Biochemist: Which surface of the target, a HicA family addiction module toxin from the Terrabacteria group, does this nanobody cover?

Target sequence: MRLAKAARVLAALERDGWIEVRRRGSHRILVKADVQRVFAYHDTVDLGRSKLVRVAKDFGYSLAELRRMV

Starting nanobody, numbered sequentially along the chain: DVQLVESGGGLVQPGGSLRLSCAASGRSVSTFAVGWFRQAPGKAREFVVAIDPSGSIADAVSLEGRFTISRDNAKNTVYLQINSLRPEDTAVYYCASLDLSLFSLKPPGPGRVYWGQGTLVTVSS

The predicted pose of the binder on its target:
Amino acid sequence: MRLAKAARVLAALERDGWIEVRRRGSHRILVKADVQRVFAYHDTVDLGRSKLVRVAKDFGYSLAELRRMV
Amino acid sequence: DVQLVESGGGLVQPGGSLRLSCAASGRSVSTFAVGWFRQAPGKAREFVVAIDPSGSIADAVSLEGRFTISRDNAKNTVYLQINSLRPEDTAVYYCASLDLSLFSLKPPGPGRVYWGQGTLVTVSS
């Protein structure tokens, strides 16, 4: 899989327990356990490998883990 | 470091109202955002409402505005007013410290969240 819709990535994060507490434009603040992170992509954006790597790093996953979740 | 303690939970009838308190220590509630979350038995924890240092408020879209948050800096306490209570509102309610500004144009960075122990709200007919 080369591209993933940002909306599908966000839904995967939410299924894994991330809770959206605020949205401002393309920025969403998500909380899980004792950590807070930012998801900064509009729903319609296609995320390639480099952006998926960044999301995985920001949210504490390996790329492989994140791809399995989407 | 901040510590948060919720209080005010109890048994209420449908259609009633209840005010929960989130008392903070270690930091002034004027310097960080406070959010209310809830967790019904067997369900995932969900966001309810938050207030930031500027007084800006963010509500969860799914909760239809029945939840009102306010802050009293002199008492270092944040309140959650819950109106028109329904049996579906039965949950443990938690307050949490959040590192965000709802008003700022700067994107917030990663942050640490501190949780209270929770207070139980039971809505029964």

Structural biologist: It covers a set of strands and a short loop. Nanobody framework residues F37, R45 and F47 lie over a hydrophobic patch formed by target I19 and V21, while CDR3 stretches from target R22 and R24 to the segment running from D34 to V38. All structures and outcomes here are computed, and none has been checked by experiment. Each nanobody mutant is compared with the reference, the best design up to that point.

Biochemist: What does D99G+L102R do?

Structural biologist: It underperforms in silico. Glycine keeps the backbone hydrogen bond from position 99 to target Q36. However, L102 rests against target R22 and makes a backbone hydrogen bond to R24, whereas the arginine finds no lasting contact. A positive charge may be unwelcome beside two target arginines, though D99G could also contribute.

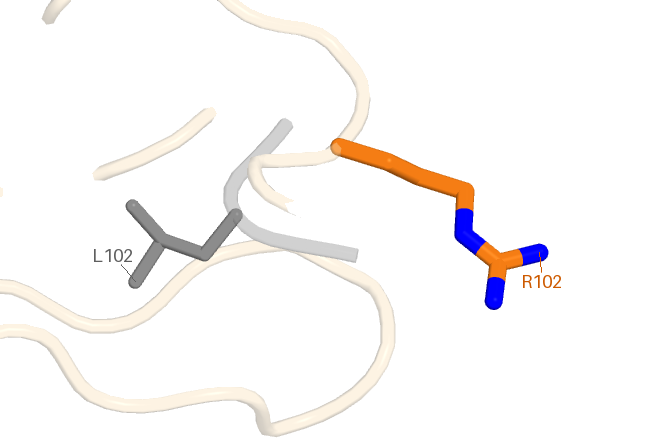
L102R is shown with the old side chain gray and the new one orange, and with no target residue, blue in other close-ups, near enough to draw. The close-ups each come from a single predicted structure, whose polar contacts are dashed; the text counts only contacts that most of the models share.

Biochemist: How does V113E fare?

Structural biologist: Predicted affinity decreases sharply. V113 nestles among target V31, D34, V35 and Q36, and its backbone pairs with that of D34. With glutamate there, the nanobody cannot be placed reliably, plausibly because a negative charge suits neither the nonpolar valines nor the acidic D34.

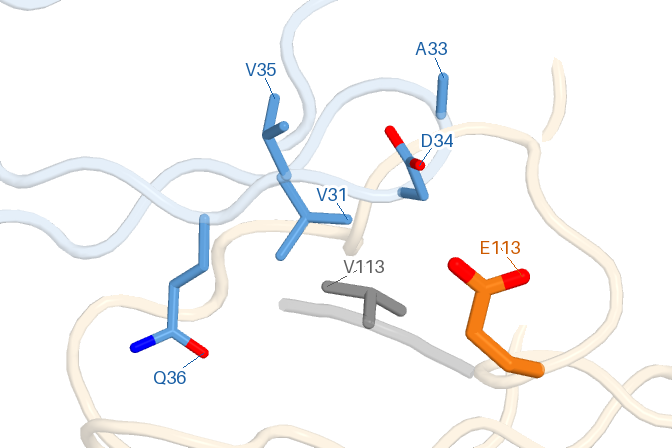
V113E is overlaid on the reference pose beside target V31 and A33 through Q36.

Biochemist: What about L100V+F103Y+R112P?

Structural biologist: It is predicted to destabilize the complex severely, leaving no dependable binding geometry. L100 and F103 only graze the target, but R112 forms a salt bridge with target D34. Proline removes that charge and restricts the backbone, making it a reasonable suspect among the three.

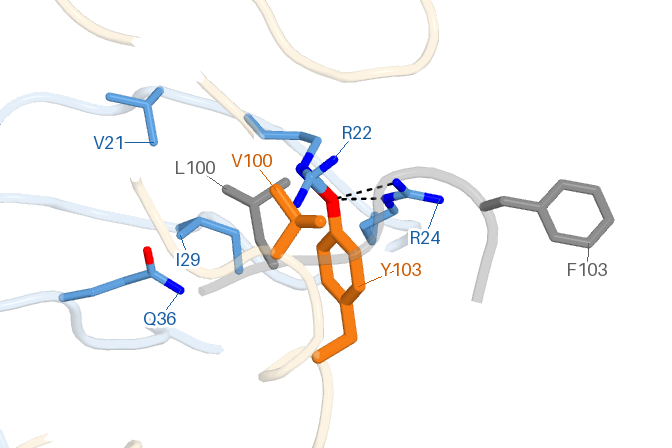
L100V+F103Y is shown with target V21, R22, R24, I29 and Q36.

Biochemist: And three glutamates, L100E+L102E+L105E?

Structural biologist: That mutant underperforms badly in silico, and its placement is uncertain. L102 contacts target R22 and R24, L105 brushes R24, and L100 lightly touches target V21, I29 and Q36. Acids might seem to complement the arginines, but losing so much nonpolar surface probably outweighs any attraction.

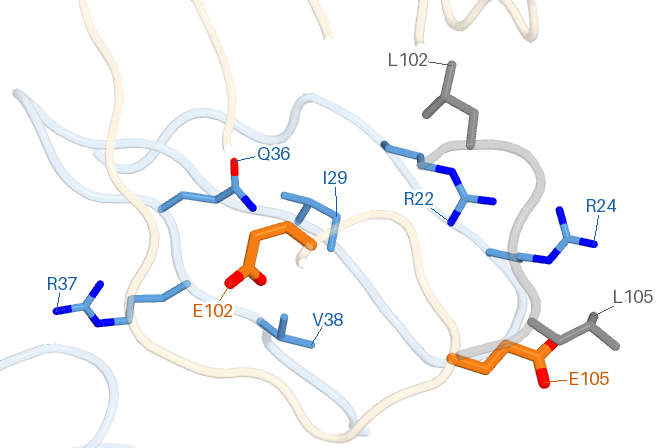
L102E+L105E is overlaid on the reference pose near target R22, R24, I29 and Q36 through V38.

Biochemist: What happens with L98P+G111N?

Structural biologist: There is a large decrease in predicted affinity, and no convincing complex emerges. L98 sits at the edge of target V21, V31 and Q36, while G111 pairs backbone to backbone with Q36. Adding proline and removing glycine both limit backbone shapes, so CDR3 may be distorted.

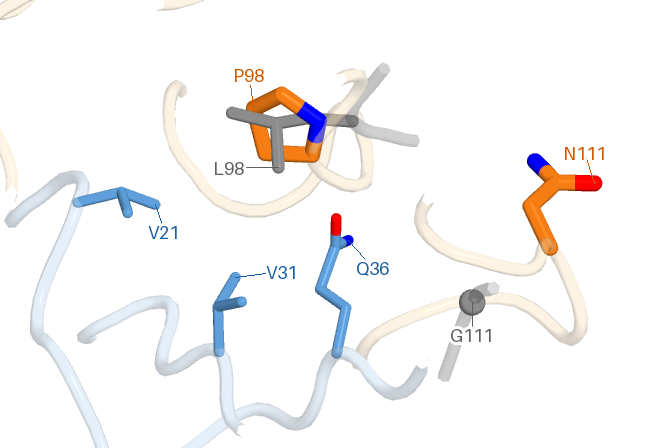
L98P+G111N is overlaid on the reference pose with target V21, V31 and Q36.

Biochemist: How about S101Q+S104Y+V113N?

Structural biologist: It is predicted to destabilize the complex greatly, with no trustworthy pose. The serines only skim target R22 and R24, so I suspect the polar asparagine replacing the well-packed V113. Bulkier side chains at 101 and 104 could matter too.

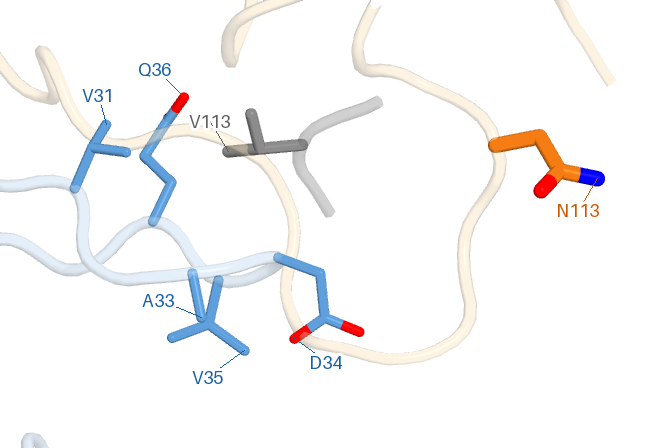
V113N is overlaid on the reference pose next to target V31 and A33 through Q36.

Biochemist: What is the result for L98T+S104D+V113M?

Structural biologist: Predicted affinity falls steeply, and the nanobody has no well-defined position. Of the original residues, only V113 makes substantial contact. Methionine is nonpolar but may be too long for the space beside target V31 and V35, although I cannot separate that from the other mutations.

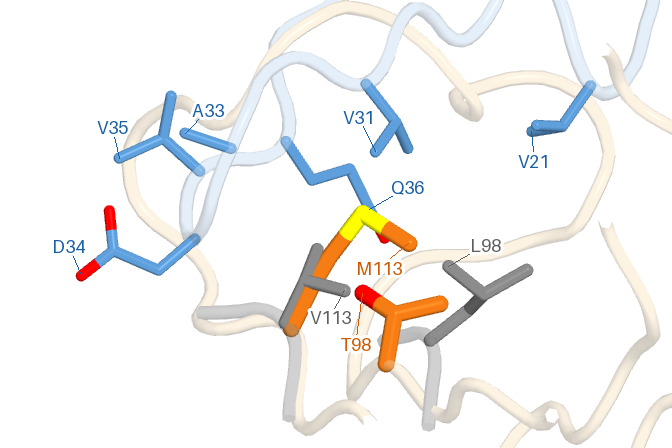
L98T+V113M is overlaid on the reference pose with target V21, V31 and A33 through Q36.

Biochemist: And L98N+L100I?

Structural biologist: It underperforms by a wide margin in silico and yields no reliable pose. Both leucines touch the area around target V21 and Q36 only lightly, so their direct contacts do not explain a loss this large.

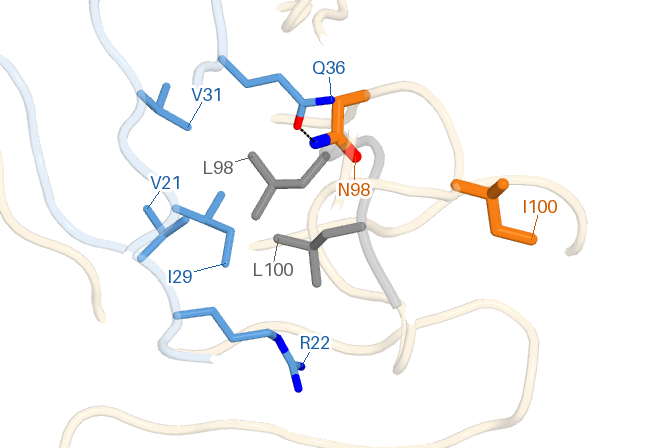
L98N+L100I appears with target V21, R22, I29, V31 and Q36.

Biochemist: What does L98H do alone?

Structural biologist: It is predicted to destabilize the complex strongly, leaving the binding mode unresolved. Position 98 therefore matters despite its marginal contact with target V21, V31 and Q36. Perhaps leucine supports the shape of CDR3 in a way that a polar ring cannot.

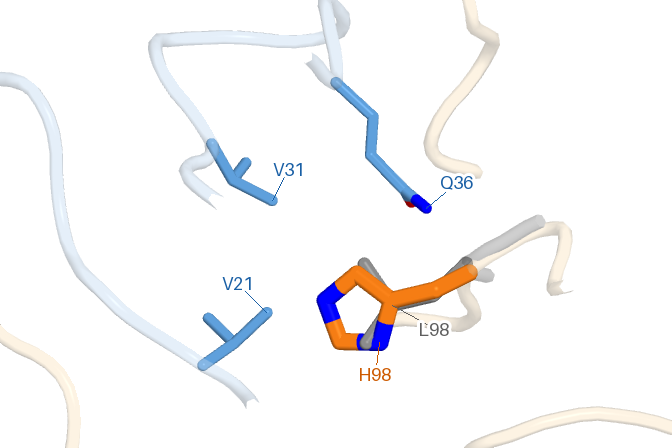
L98H is shown beside target V21, V31 and Q36.

Biochemist: How does P108L+G111N+V113Y compare?

Structural biologist: Predicted affinity is far lower, with no credible arrangement of the two proteins. Three contacts are put at risk together: P108 against target I29 and V38, G111 with target Q36, and V113 around target D34. Tyrosine may crowd the valine's site, but the blame could be shared.

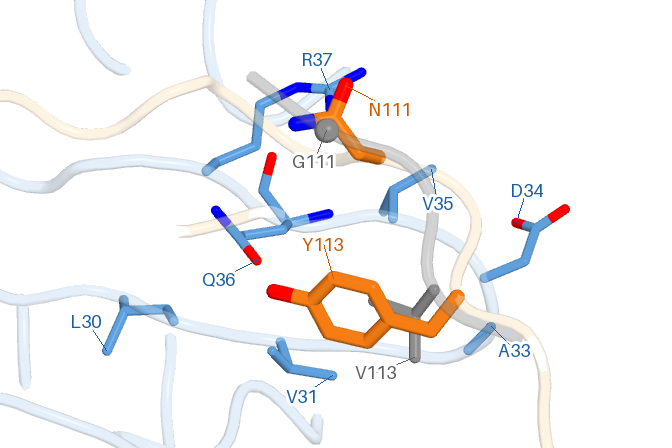
G111N+V113Y is overlaid on the reference pose near target L30, V31 and A33 through R37.

Biochemist: What about F103H+V113H?

Structural biologist: This pair underperforms heavily in silico and cannot be positioned with confidence. F103 merely brushes target R24, so the likelier cause is histidine fitting poorly where the compact valine meets target V31 and D34 through Q36.

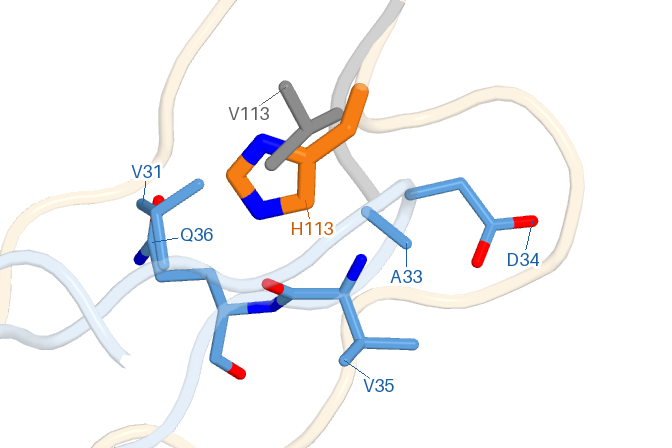
V113H is overlaid on the reference pose beside target V31 and A33 through Q36.

Biochemist: What happens with S104L+G111L?

Structural biologist: Predicted affinity increases, and this mutant becomes the reference. L111 keeps the backbone pairing with target Q36 and adds packing against it, while L104 gives up serine's faint contact with target R24. Elsewhere, target R22 gains a salt bridge from nanobody D52, a hydrogen bond from S56 and a backbone hydrogen bond from L100. In exchange, P108 leaves target I29 and V113 leaves target V31. The benefit may come from this wider resettling, and neither mutation can be credited alone.

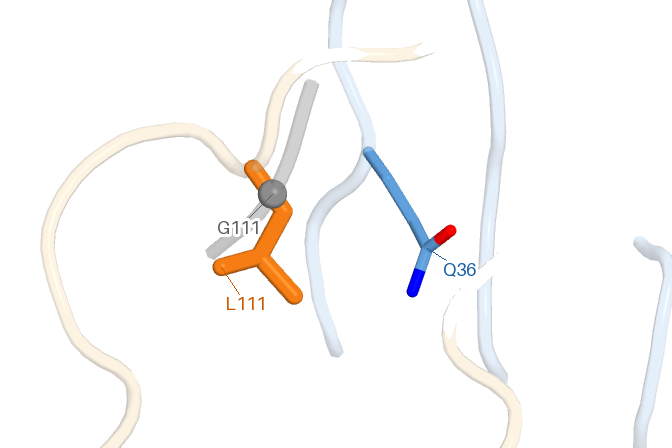
G111L is shown with target Q36.

Biochemist: What does A58S do on that background?

Structural biologist: It is predicted to stabilize the complex and is carried into the reference. This CDR2 alanine only grazes target V21 and R22, whereas serine hydrogen bonds to the V21 backbone. Nanobody L100 also gains packing against V21. The hydroxyl seems to satisfy a backbone polar group while adding little bulk.

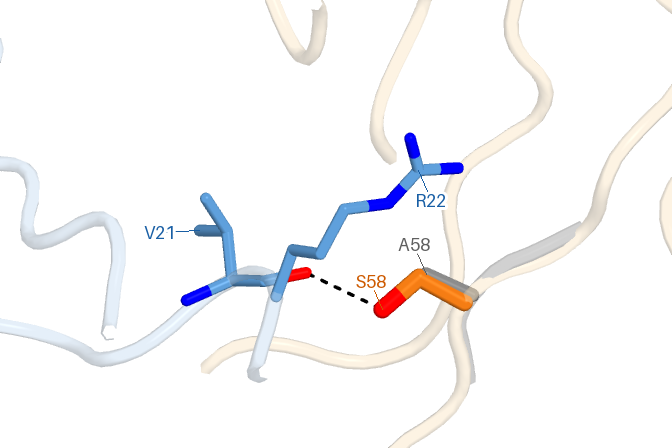
A58S appears beside target V21 and R22.

Biochemist: And D52Y+G109D+V113Y?

Structural biologist: Predicted affinity drops greatly, and the pose becomes uncertain. D52Y removes the acid that pairs with target R22, while V113Y puts a large ring where valine meets target D34, V35 and Q36. Either could be costly. G109 has no persistent contact, though replacing it might alter the loop.

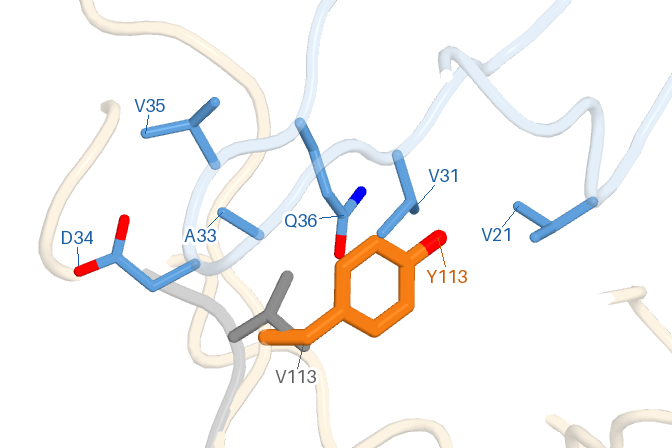
V113Y is overlaid on the reference pose with target V21, V31 and A33 through Q36.

Biochemist: How does L102Y+V113E fare?

Structural biologist: It underperforms severely in silico, without a dependable pose. In the reference, L102 lies against target R24 and V113 against target D34 through Q36. V113E alone is very damaging in the starting design, so it may suffice here, and we learn little about tyrosine at 102.

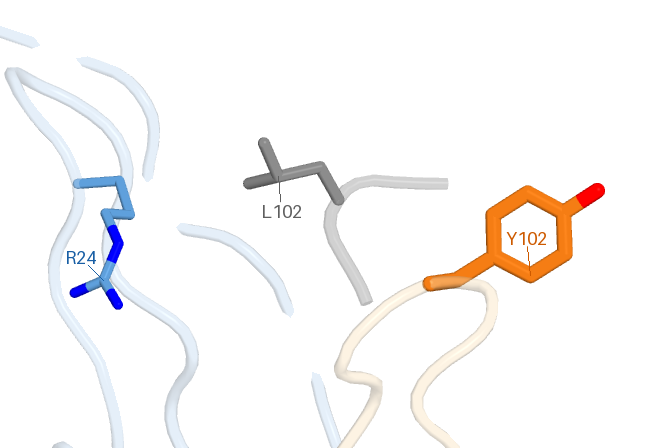
L102Y is overlaid on the reference pose next to target R24.

Biochemist: What about L98H+L100D+V113H?

Structural biologist: Strong destabilization is predicted, and no clear binding mode remains. Both leucines now press on target V21, with L100 also engaging R22, while V113 holds the stretch around target D34. Making all three polar probably strips away hydrophobic packing, consistent with the effect of L98H alone.

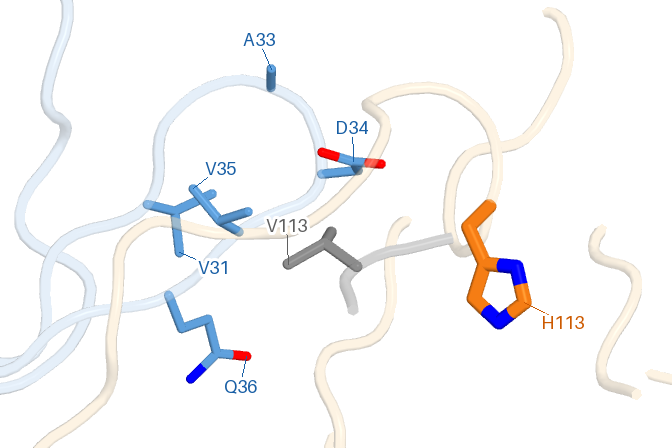
V113H is overlaid on the reference pose near target V31 and A33 through Q36.

Biochemist: How does S101D+L102I+P110G compare?

Structural biologist: It outperforms the reference in silico and takes its place. Where L102 meets only target R24, isoleucine reaches R24, H27 and I29. Position 101 still just brushes target I29, and G110 loses proline's contact with target R37. The broader packing of isoleucine is an appealing explanation, but aspartate's charge near a basic surface or glycine's flexibility may contribute.

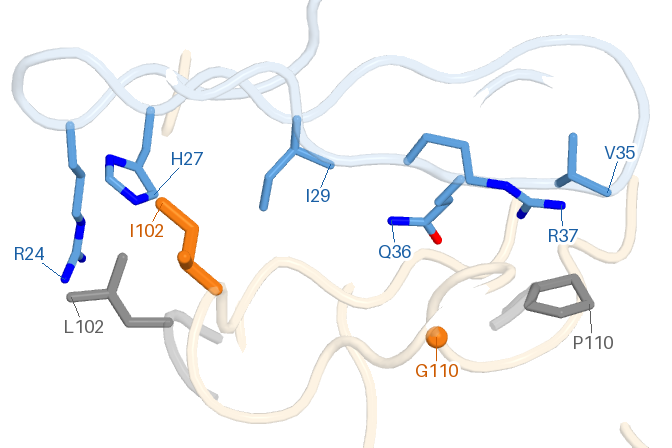
L102I+P110G is shown with target R24, H27, I29 and V35 through R37.

Biochemist: What does L100D do by itself?

Structural biologist: Predicted affinity decreases sharply. Aspartate stays against target R22 and forms salt bridges with R22 and R24, but it loses leucine's packing on target V21 and the backbone hydrogen bond to R22. The new ion pairs apparently cannot repay those losses and the cost of drawing a charge out of water.

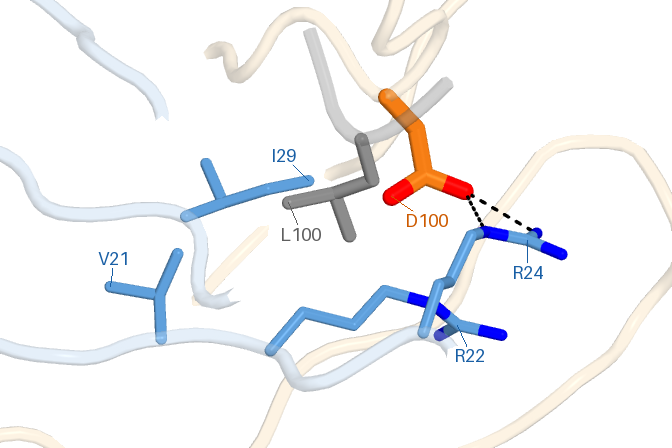
L100D appears among target V21, R22, R24 and I29.

Biochemist: And L111P?

Structural biologist: Predicted affinity is essentially unchanged, so the reference keeps leucine. In this background L111 only skims target Q36, and proline makes no sustained contact, so there seems to be little to lose.

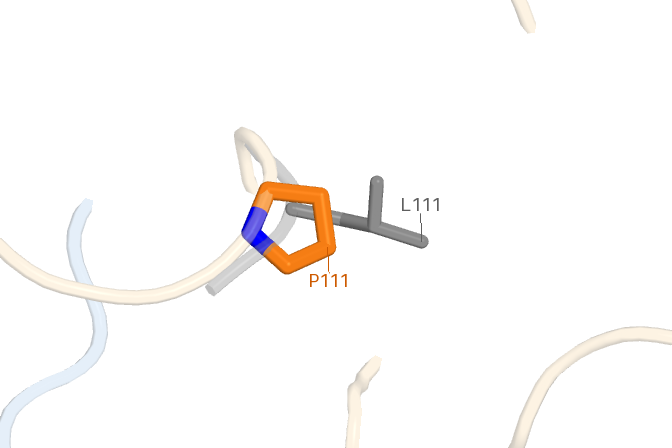
L111P is shown with no target residue close enough to draw.

Biochemist: Which design is best overall?

Structural biologist: The one carrying A58S+S101D+L102I+S104L+P110G+G111L. It far outperforms the starting nanobody in silico, and its interface is predicted with confidence.

Its sequence is: DVQLVESGGGLVQPGGSLRLSCAASGRSVSTFAVGWFRQAPGKAREFVVAIDPSGSISDAVSLEGRFTISRDNAKNTVYLQINSLRPEDTAVYYCASLDLDIFLLKPPGGLRVYWGQGTLVTVSS

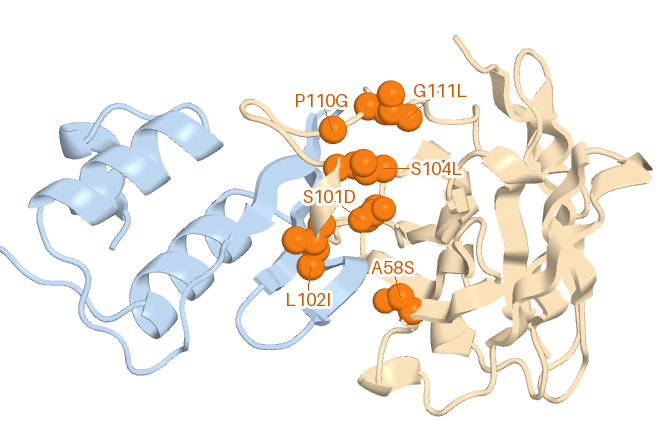
The whole final complex is shown with the target pale blue, the nanobody pale orange and side chains that differ from the start as orange spheres.

Biochemist: So what does this target want from a binder?

Structural biologist: The predictions favor nonpolar cover over its strands. Nanobody F37, F47, L98 and L100 surround target V21, with F37 and R45 against target I19. I102 spans target R24, H27 and I29, and L105 covers target I29 and V38.

Around that core, they favor well-placed polar partners. In CDR2, an acid at 52 and a hydroxyl at 56 hold target R22, and serine at 58 bonds to the target V21 backbone, the only gain traced to a single mutation. Along the other edge, R112 pairs with target D34, a compact valine at 113 combines packing with a backbone bond to D34, and W115 bonds to the backbone of target A33. D99 and P108 add backbone hydrogen bonds to target Q36 and R37.

They disfavor histidine at 98 and acids at 100 or 113, each very costly alone. Every other replacement tried at those positions also underperforms, though always alongside other mutations. Position 111 is more forgiving, accepting leucine or proline in the best design. Above all, the predictions favor keeping the aliphatic side chains at 98, 100 and 113, even where a nearby target arginine offers a salt bridge.